User: How does this 66-residue minibinder sit on its target, a cyanobacterial co-chaperone DjlA N-terminal domain-containing protein?

Target: MPKGRKTANPDEVYGDDTSDANEIVLELEEAFLVILLLANDADGEVAPEERQALAVTLERMNLFKYLSTEEIEEMFDRTSNIFEQYSVDTIFDAAKKALAMELRETAFAAATYLVFADGIVTEEEGNFLGQLWGDLEISDETAQKIIEVMEIMHRA

Starting design: PDLRRIIIILLVPLLQLIIIARIAARKNGASDEEAEELIEEARELAREFIEEAKNEDADDEDDDDD

A model of the two together, with the target as the first chain:
């Protein structure tokens, strides 16, 4: 008996036989937003420069620049509901699953940009970037290049 | 000002407040009601500012020259 098309989501014909609390699927925009919000909150404080850098990032990325104001509001509302219902670990795992490797590099680059936003990287922010780099499985060469570019950018 | 940027700047702190409140509530296991009240007040305030910004953007499309 041949199985049908078994792909990334092989059994869409069955209902959610598992616990809903353990399985979420993020849209690509939500996955990026989650990672960027965690980067801004890495040391438990959010400076005005970091909020501005997040706004700039959301305006400049191809993924976000075509969203209408209503779509942005809806994306934030959905993301807030996710944070209210699930643990940070669960949400991060869902974000990682939503990102192909190339986009994980993009997410790390955007997170690094935010961490450097005021020109000072705290120990907690540095630890966050190191953990993010490992968790997203980004090569050391790529991650070091991204960090070096941000360091060069902030010499002035 | 860019309306999209204004909306993002207002919504980012709201979402970060939600994240911090949920993390704190899970650690303590208490005070969800207080955190939810603060979050709802912040959400309402952000909605009012966003609506005001949208109304000002629509009114300025006539280019009153003031």
């Amino acid at each position: 008996m041949p199985k049908g098309r078994k792909t990334a989501n092989p059994d869409e014909v069955y209902g959610d036989d598992t616990s809903d609390a353990n399985e979420i699927v993020l849209e690509l925009e939500e996955a990026f937003l989650v990672i960027l919000l965690l980067a801004n909150d890495a040391d438990g404080e959010v400076a005005p420069e970091e909020r501005q850098a997040l706004a700039v990032t959301l305006e400049r990325m191809n993924l976000f620049k075509y969203l209408s104001t209503e779509e942005i509001e809806e994306m934030f509302d959905r993301t807030s509901n996710i944070f209210e219902q699930y643990s940070v670990d669960t949400i991060f795992d869902a974000a990682k699953k939503a990102l192909a490797m190339e986009l994980r590099e993009t997410a790390f680059a955007a997170a690094t940009y935010l961490v450097f936003a005021d020109g000072i990287v705290t120990e907690e922010e540095g630890n966050f970037l190191g953990q993010l780099w490992g968790d997203l499985e980004i090569s050391d060469e790529t991650a070091q290049k991204i960090i070096e570019v941000m360091e060069i950018m902030h010499r002035a | 000002p860019d309306l999209r940027r204004i909306i993002i700047i207002l919504l980012v702190p709201l979402l970060q407040l939600i994240i911090i409140a949920r993390i704190a509530a899970r650690k303590n296991g208490a005070s969800d009601e207080e955190a939810e009240e603060l979050i709802e007040e912040a959400r309402e305030l952000a909605r009012e500012f966003i609506e005001e910004a949208k109304n000002e953007d629509a009114d300025d499309e006539d280019d009153d020259d003031d």

Advisor: It has no reliably predicted position on the target. Every structure and binding effect here is computed, not measured. Swaps are always in the binder, and each design is built on and compared with the running best.

User: Binder Arg4 and Arg43 have no settled partners, then. Should I worry about swapping Arg4 to His and Arg43 to Gln?

Advisor: Yes, binding is predicted to worsen. Neither version docks reliably, so contacts cannot explain why.

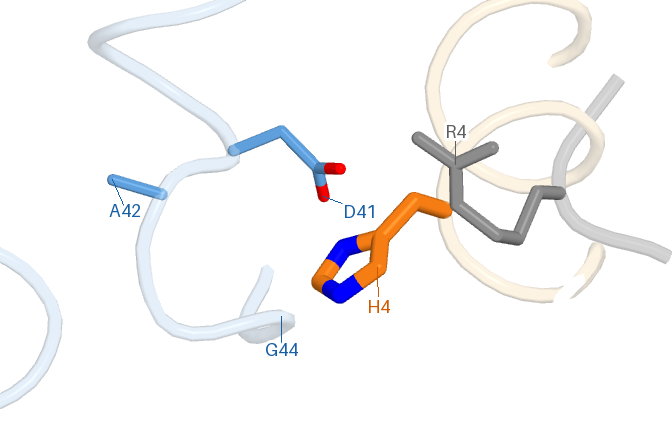
Arg4 to His near target Asp41, Ala42 and Gly44, with the overlaid old side chain gray, the new one orange and target residues blue. Only one of the repeated predictions is pictured each time, with dashes for its possible hydrogen bonds; the text counts only contacts that most of the models share.

User: With Pro13 to Asn and Gln16 to Tyr, in the still unplaced first helix, would the binder hold more firmly?

Advisor: Yes, far more firmly in the prediction, making this the running best. Asn13 hydrogen-bonds to target Arg51. Tyr16 nestles among target Leu37, Ala42, Val46, Arg51 and Leu54, hydrogen-bonding to Asn40 and the Leu37 backbone. Removing proline may steady the helix while the ring anchors it, though neither swap is tested alone.

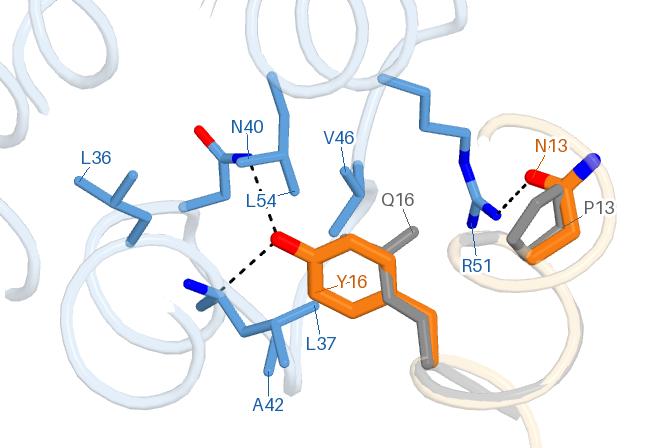
Pro13 to Asn and Gln16 to Tyr, with target Leu37, Asn40 and Arg51.

User: Leu11 touches target Glu73 and Phe76; Val12 touches target Arg51, Leu54 and Phe76. Could Leu11 to Thr with Val12 to Ile tighten the hold?

Advisor: No, the predicted hold is far looser, with no dependable placement. Small, polar threonine may cover target Phe76 poorly.

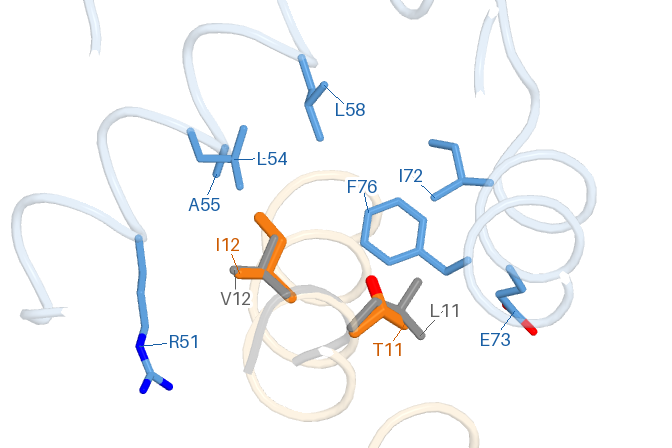
Leu11 to Thr and Val12 to Ile, with target Leu54, Glu73 and Phe76.

User: Ile9 rests against target Gln52. Should Ile9 to Leu, again with Leu11 to Thr, go into affinity maturation?

Advisor: No, the pair is predicted to undermine binding badly, and docking becomes uncertain. The recurring threonine is the likelier cause.

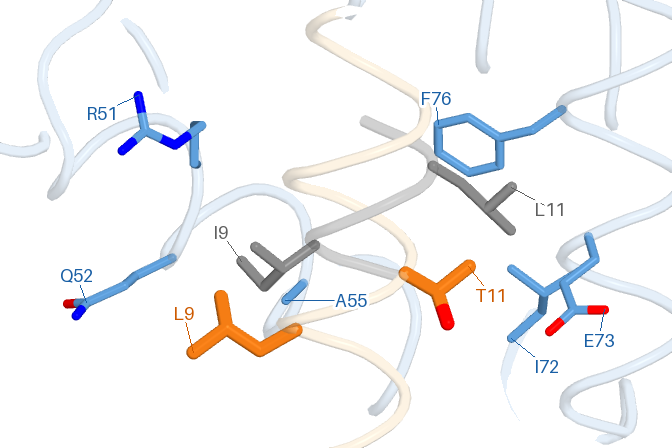
Ile9 to Leu and Leu11 to Thr, with target Gln52, Glu73 and Phe76.

User: Loop residue Asp2 lies near target Glu59, and Arg4 hydrogen-bonds to the target backbone at Phe64, Lys65 and Leu67. Might Asp2 to Ser with Arg4 to Lys wreck binding?

Advisor: No, predicted binding improves, and both carry forward. Ser2 hydrogen-bonds to target Glu59, plausibly relieving repulsion between two acids. Lys4 keeps the backbone bonds to target Lys65 and Leu67 and leans on Ile72.

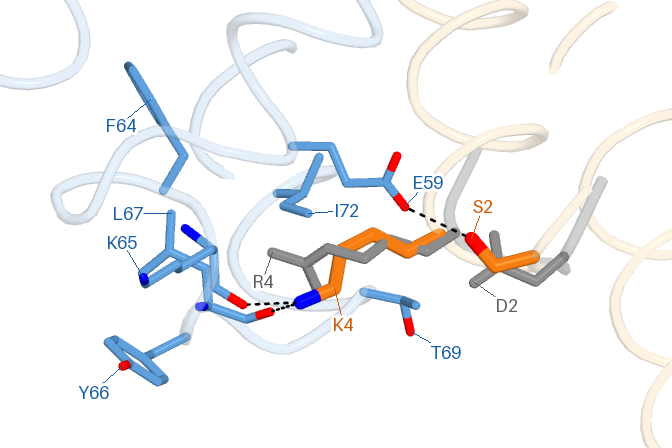
Asp2 to Ser and Arg4 to Lys, with target Glu59, Lys65 and Leu67.

User: Ile7 touches target Thr69, and Lys54, in the second helix, forms a salt bridge with target Glu73. Would Ile7 to Thr with Lys54 to Gln grip more firmly?

Advisor: No, far less firmly in the model, which cannot place the binder reliably. Losing a nonpolar contact and a charge pair together may be responsible.

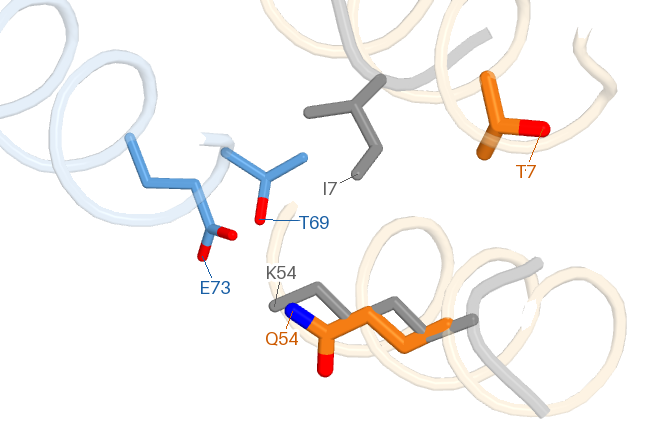
Ile7 to Thr and Lys54 to Gln, overlaid on the earlier pose beside target Thr69 and Glu73.

User: Ile19 lies against target Phe83, and Arg22 grazes target Phe83 and Glu84. Could Ile19 to Arg with Arg22 to Lys give a tighter hold?

Advisor: No, a looser one is predicted. Arg19 still meets target Phe83 and pairs with Asp41, Lys22 touches target Glu84 and bonds to its backbone, and binder Leu3 reaches target Thr69. These gains don't explain the decline; perhaps position 19 suits a nonpolar residue.

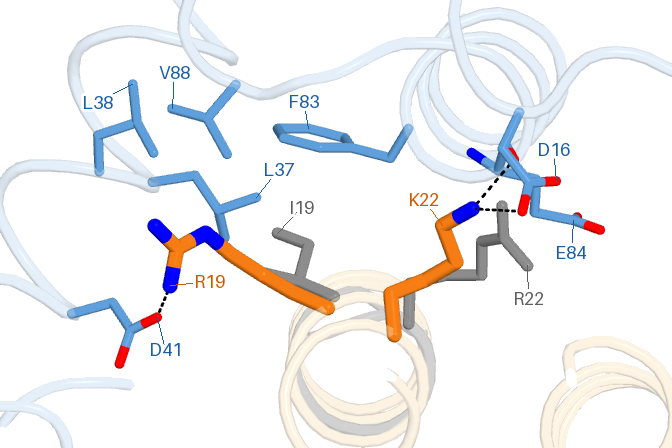
Ile19 to Arg and Arg22 to Lys, with target Asp41, Phe83 and Glu84.

User: Arg5 forms a salt bridge with target Glu59, and Tyr16 occupies the patch around target Leu37. Are Arg5 to Lys and Tyr16 to Glu worth including?

Advisor: No, computed binding falls sharply. Lys5 touches target Glu59 without the bridge. Glu16 touches target Leu37 and Val46 but sits near Asp41, which probably repels it. Added packing between binder Asn13 and target Arg51 doesn't compensate.

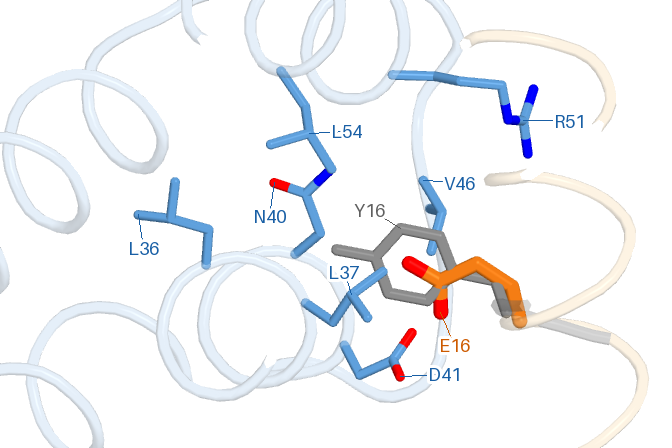
Tyr16 to Glu, with target Leu37, Asp41 and Val46.

User: Ile50 brushes target Glu73, the partner of binder Lys54. Should Ile50 to Thr with Lys54 to Ala worry me?

Advisor: Yes, predicted binding is much worse, with no settled pose. Both designs that remove Lys54 suffer, suggesting its salt bridge matters, although neither isolates it.

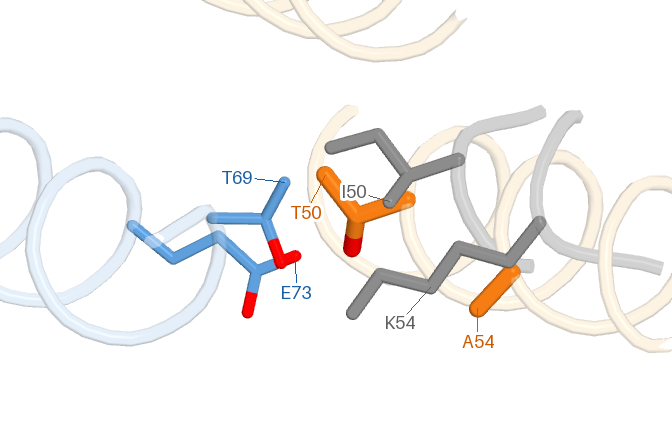
Ile50 to Thr and Lys54 to Ala, with target Thr69 and Glu73.

User: Arg22 and second-helix Ile39 both skim target Glu84. Would Arg22 to Ile with Ile39 to Arg hold more firmly?

Advisor: No, less firmly by prediction. Ile22 lies against target Phe83 and Glu84, and Arg39 forms a salt bridge with that glutamate, so the contacts leave the decline unexplained.

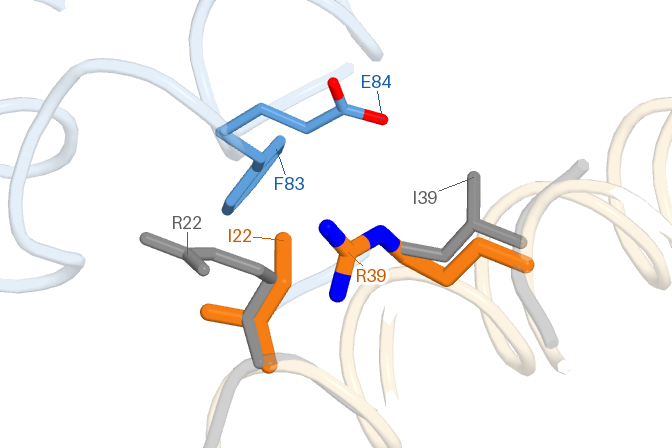
Arg22 to Ile and Ile39 to Arg, with target Phe83 and Glu84.

User: Ile8 contacts target Ala55, Glu59 and Ile72; Leu11 contacts target Ile72, Glu73 and Phe76. Could Ile8 to Phe with Leu11 to Thr tighten things?

Advisor: No, the modelled hold is far looser and the placement unreliable. Phenylalanine might crowd the site, but Thr11 has accompanied this result before, so the ring's effect is unclear.

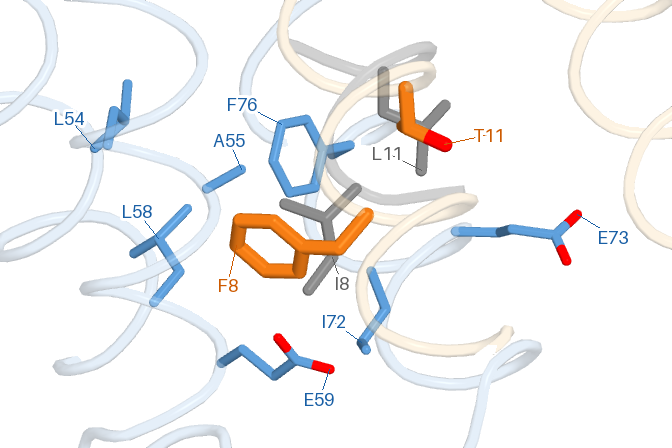
Ile8 to Phe and Leu11 to Thr, overlaid on the earlier pose beside target Ala55, Ile72 and Phe76.

User: Ile8 has those same contacts, and Ile23 touches target Val88. Should Ile8 to Leu and Ile23 to Ala go into maturation?

Advisor: Yes, they boost predicted binding and join the running best. Leu8 keeps the old partners and adds target Leu58 and Phe76. Ala23 makes no lasting contact, while binder Leu3 meets target Thr69. Leucine branches farther from the backbone and may fit this hydrophobic patch better, though the swaps share the credit.

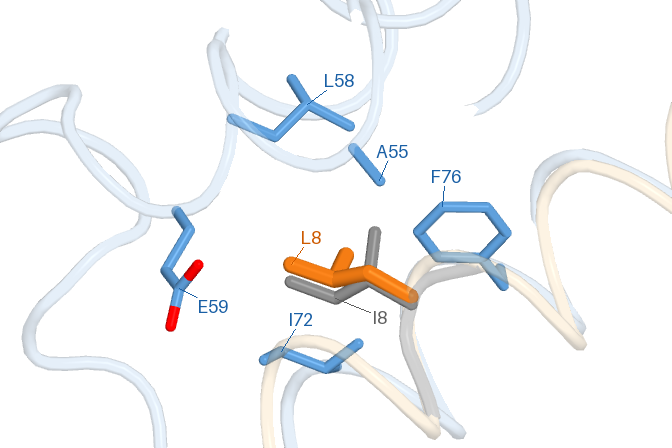
Ile8 to Leu, with target Leu58, Ile72 and Phe76.

User: Asn13 hydrogen-bonds to target Arg51. Second-helix Arg43 forms salt bridges with target Asp77 and Glu84 and bonds to Ser80. Might Asn13 to Met with Arg43 to Gln spoil binding?

Advisor: Yes, a large loss is predicted. Met13 touches target Arg51 without a hydrogen bond, and Gln43 only grazes target Ser80 and Glu84. Neutral glutamine cannot form salt bridges, which probably contributes.

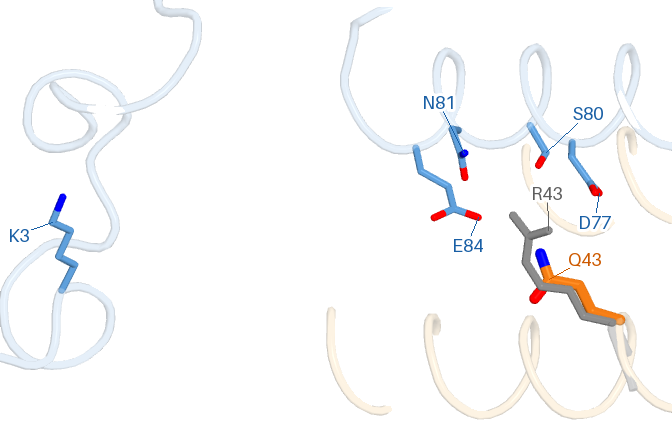
Arg43 to Gln, with target Asp77, Ser80 and Glu84.

User: Arg22 now forms a salt bridge with target Glu84, while Glu36 has no regular partner. Would Arg22 to Lys with Glu36 to Lys grip more firmly?

Advisor: No, the predicted grip is about the same, so the running best stands. Lys22 touches target Glu84 and bonds to its backbone, perhaps an even trade. Lys36 stays unengaged.

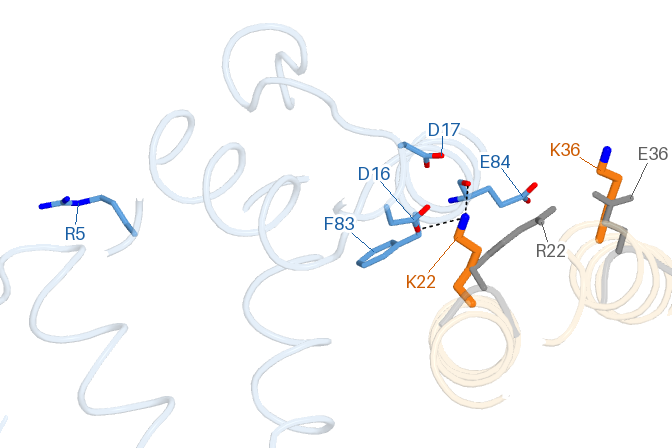
Arg22 to Lys and Glu36 to Lys, with target Asp16, Phe83 and Glu84.

User: Ile9 now just brushes target Ala55, and Val12 meets target Arg51, Leu54 and Phe76. Could Ile9 to Leu with Val12 to Ile tighten the hold?

Advisor: Yes, the computed hold is tighter, and both carry forward. Leu9 settles against target Gln52 and Ala55, and Ile12 adds that alanine to its partners. Binder Arg5 gains a backbone hydrogen bond to target Glu59. Fuller packing probably outweighs two lost contacts, binder Leu15 with target Leu33 and binder Tyr16 with target Leu54.

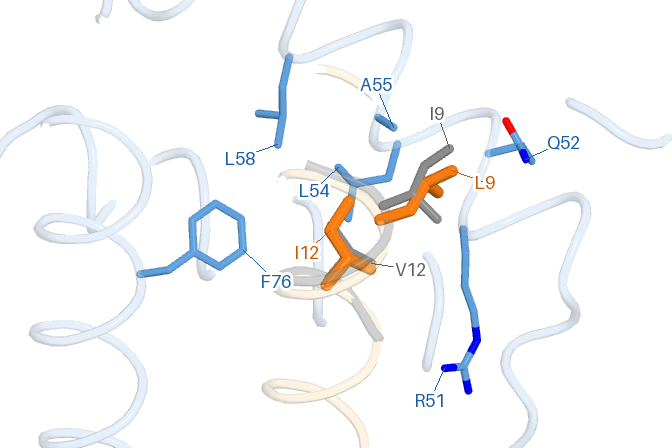
Ile9 to Leu and Val12 to Ile, with target Gln52, Ala55 and Phe76.

User: Ile20 has no lasting target partner, and Ile50 skims target Glu73. Should Ile20 to Gly with Ile50 to Phe go into maturation?

Advisor: No, they greatly undermine predicted binding. Gly20 stays unengaged and Phe50 rests on target Glu73 and Phe76, but binder Leu11 loses target Glu73 and binder Arg43 loses its bridge to target Asp77. The ring may displace its neighbours, or glycine may loosen the first helix.

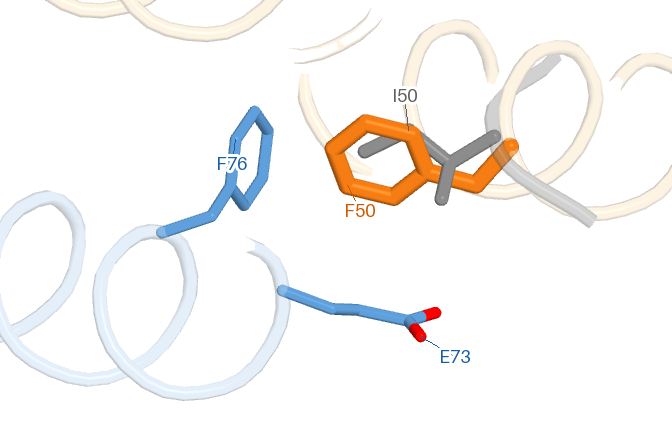
Ile50 to Phe, with the old binder overlaid on the new pose beside target Glu73 and Phe76.

User: Leu11 covers target Ile72, Glu73 and Phe76. Tyr16 touches target Leu37, Val46 and Arg51 and bonds to the Leu37 backbone. Should I fear Leu11 to Val with Tyr16 to Leu?

Advisor: Yes, predicted binding drops steeply and no clear pose emerges. Valine has less reach and leucine lacks tyrosine's ring and hydroxyl, so either could be responsible.

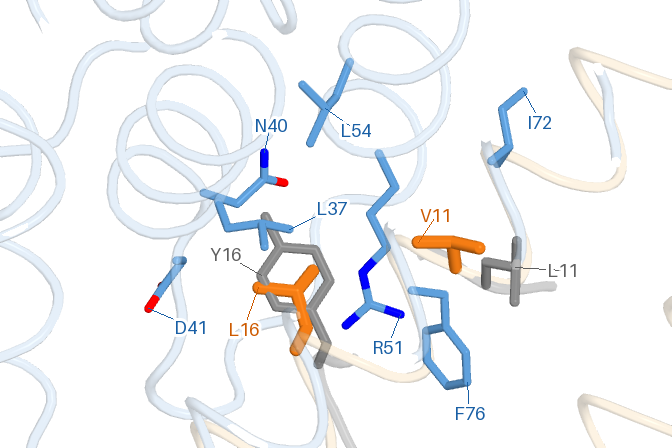
Leu11 to Val and Tyr16 to Leu, with target Leu37, Arg51 and Phe76.

User: Arg43 pairs with target Asp77 and Glu84 and bonds to Ser80 and Asn81; Ile50 still skims target Glu73. Would Arg43 to Lys with Ile50 to Phe hold more firmly?

Advisor: No, far less firmly by prediction. Lys43 keeps only the bridge to target Glu84, while Phe50 meets target Ile72, Glu73 and Phe76. Binder Lys4 gains a bond to the target Phe64 backbone, and binder Arg5 loses its backbone bond to target Glu59. Lysine probably cannot match arginine's spread of bonds, though Phe50 may also hurt.

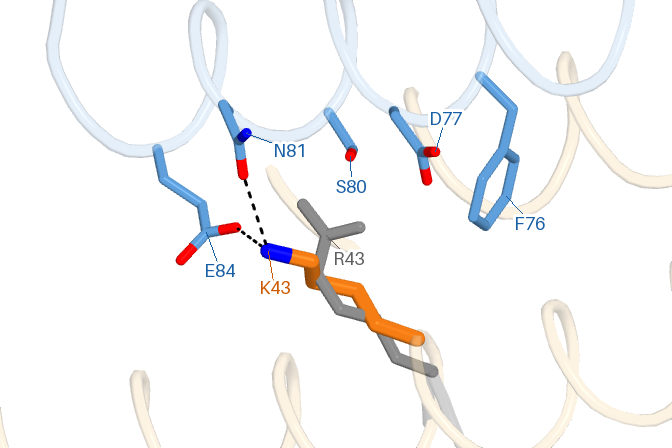
Arg43 to Lys, with target Asp77, Ser80, Asn81 and Glu84.

User: Which design is best overall, and what does this target want?

Advisor: The best combines Asp2 to Ser, Arg4 to Lys, Ile8 to Leu, Ile9 to Leu, Val12 to Ile, Pro13 to Asn, Gln16 to Tyr and Ile23 to Ala. It docks confidently and is predicted to bind far better than the start.

Final design: PSLKRIILLLLINLLYLIIIARAAARKNGASDEEAEELIEEARELAREFIEEAKNEDADDEDDDDD

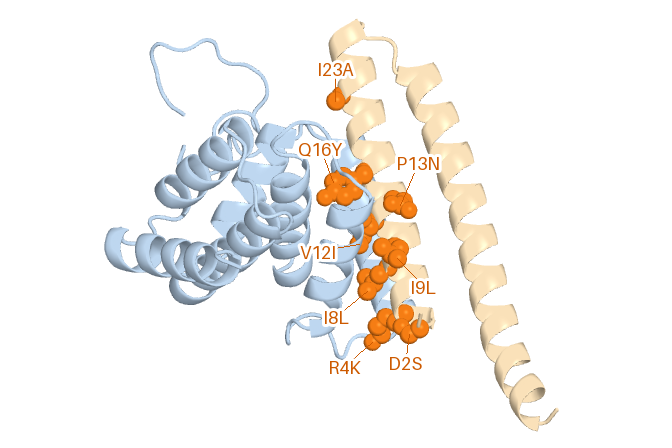
The final complex, target pale blue and binder pale orange, with side chains that differ from the start as orange spheres.

The predictions favor a first helix with an aliphatic face: binder Leu8, Leu11, Ile12 and Leu15 around target Phe76, flanked by binder Ile7, Leu9 and Ile19. They also favor Tyr16 beside target Leu37, and Asn13 bonding to target Arg51.

Around that core, they favor positive side chains facing acids: binder Arg5 at target Glu59, binder Lys54 at target Glu73, and binder Arg43 at target Asp77 and Glu84.

They disfavor acids at binder positions 2 and 16, shorter side chains at 11, phenylalanine at 50, and proline or glycine within the first helix. Because the swaps all come in pairs, each single-position preference remains an inference.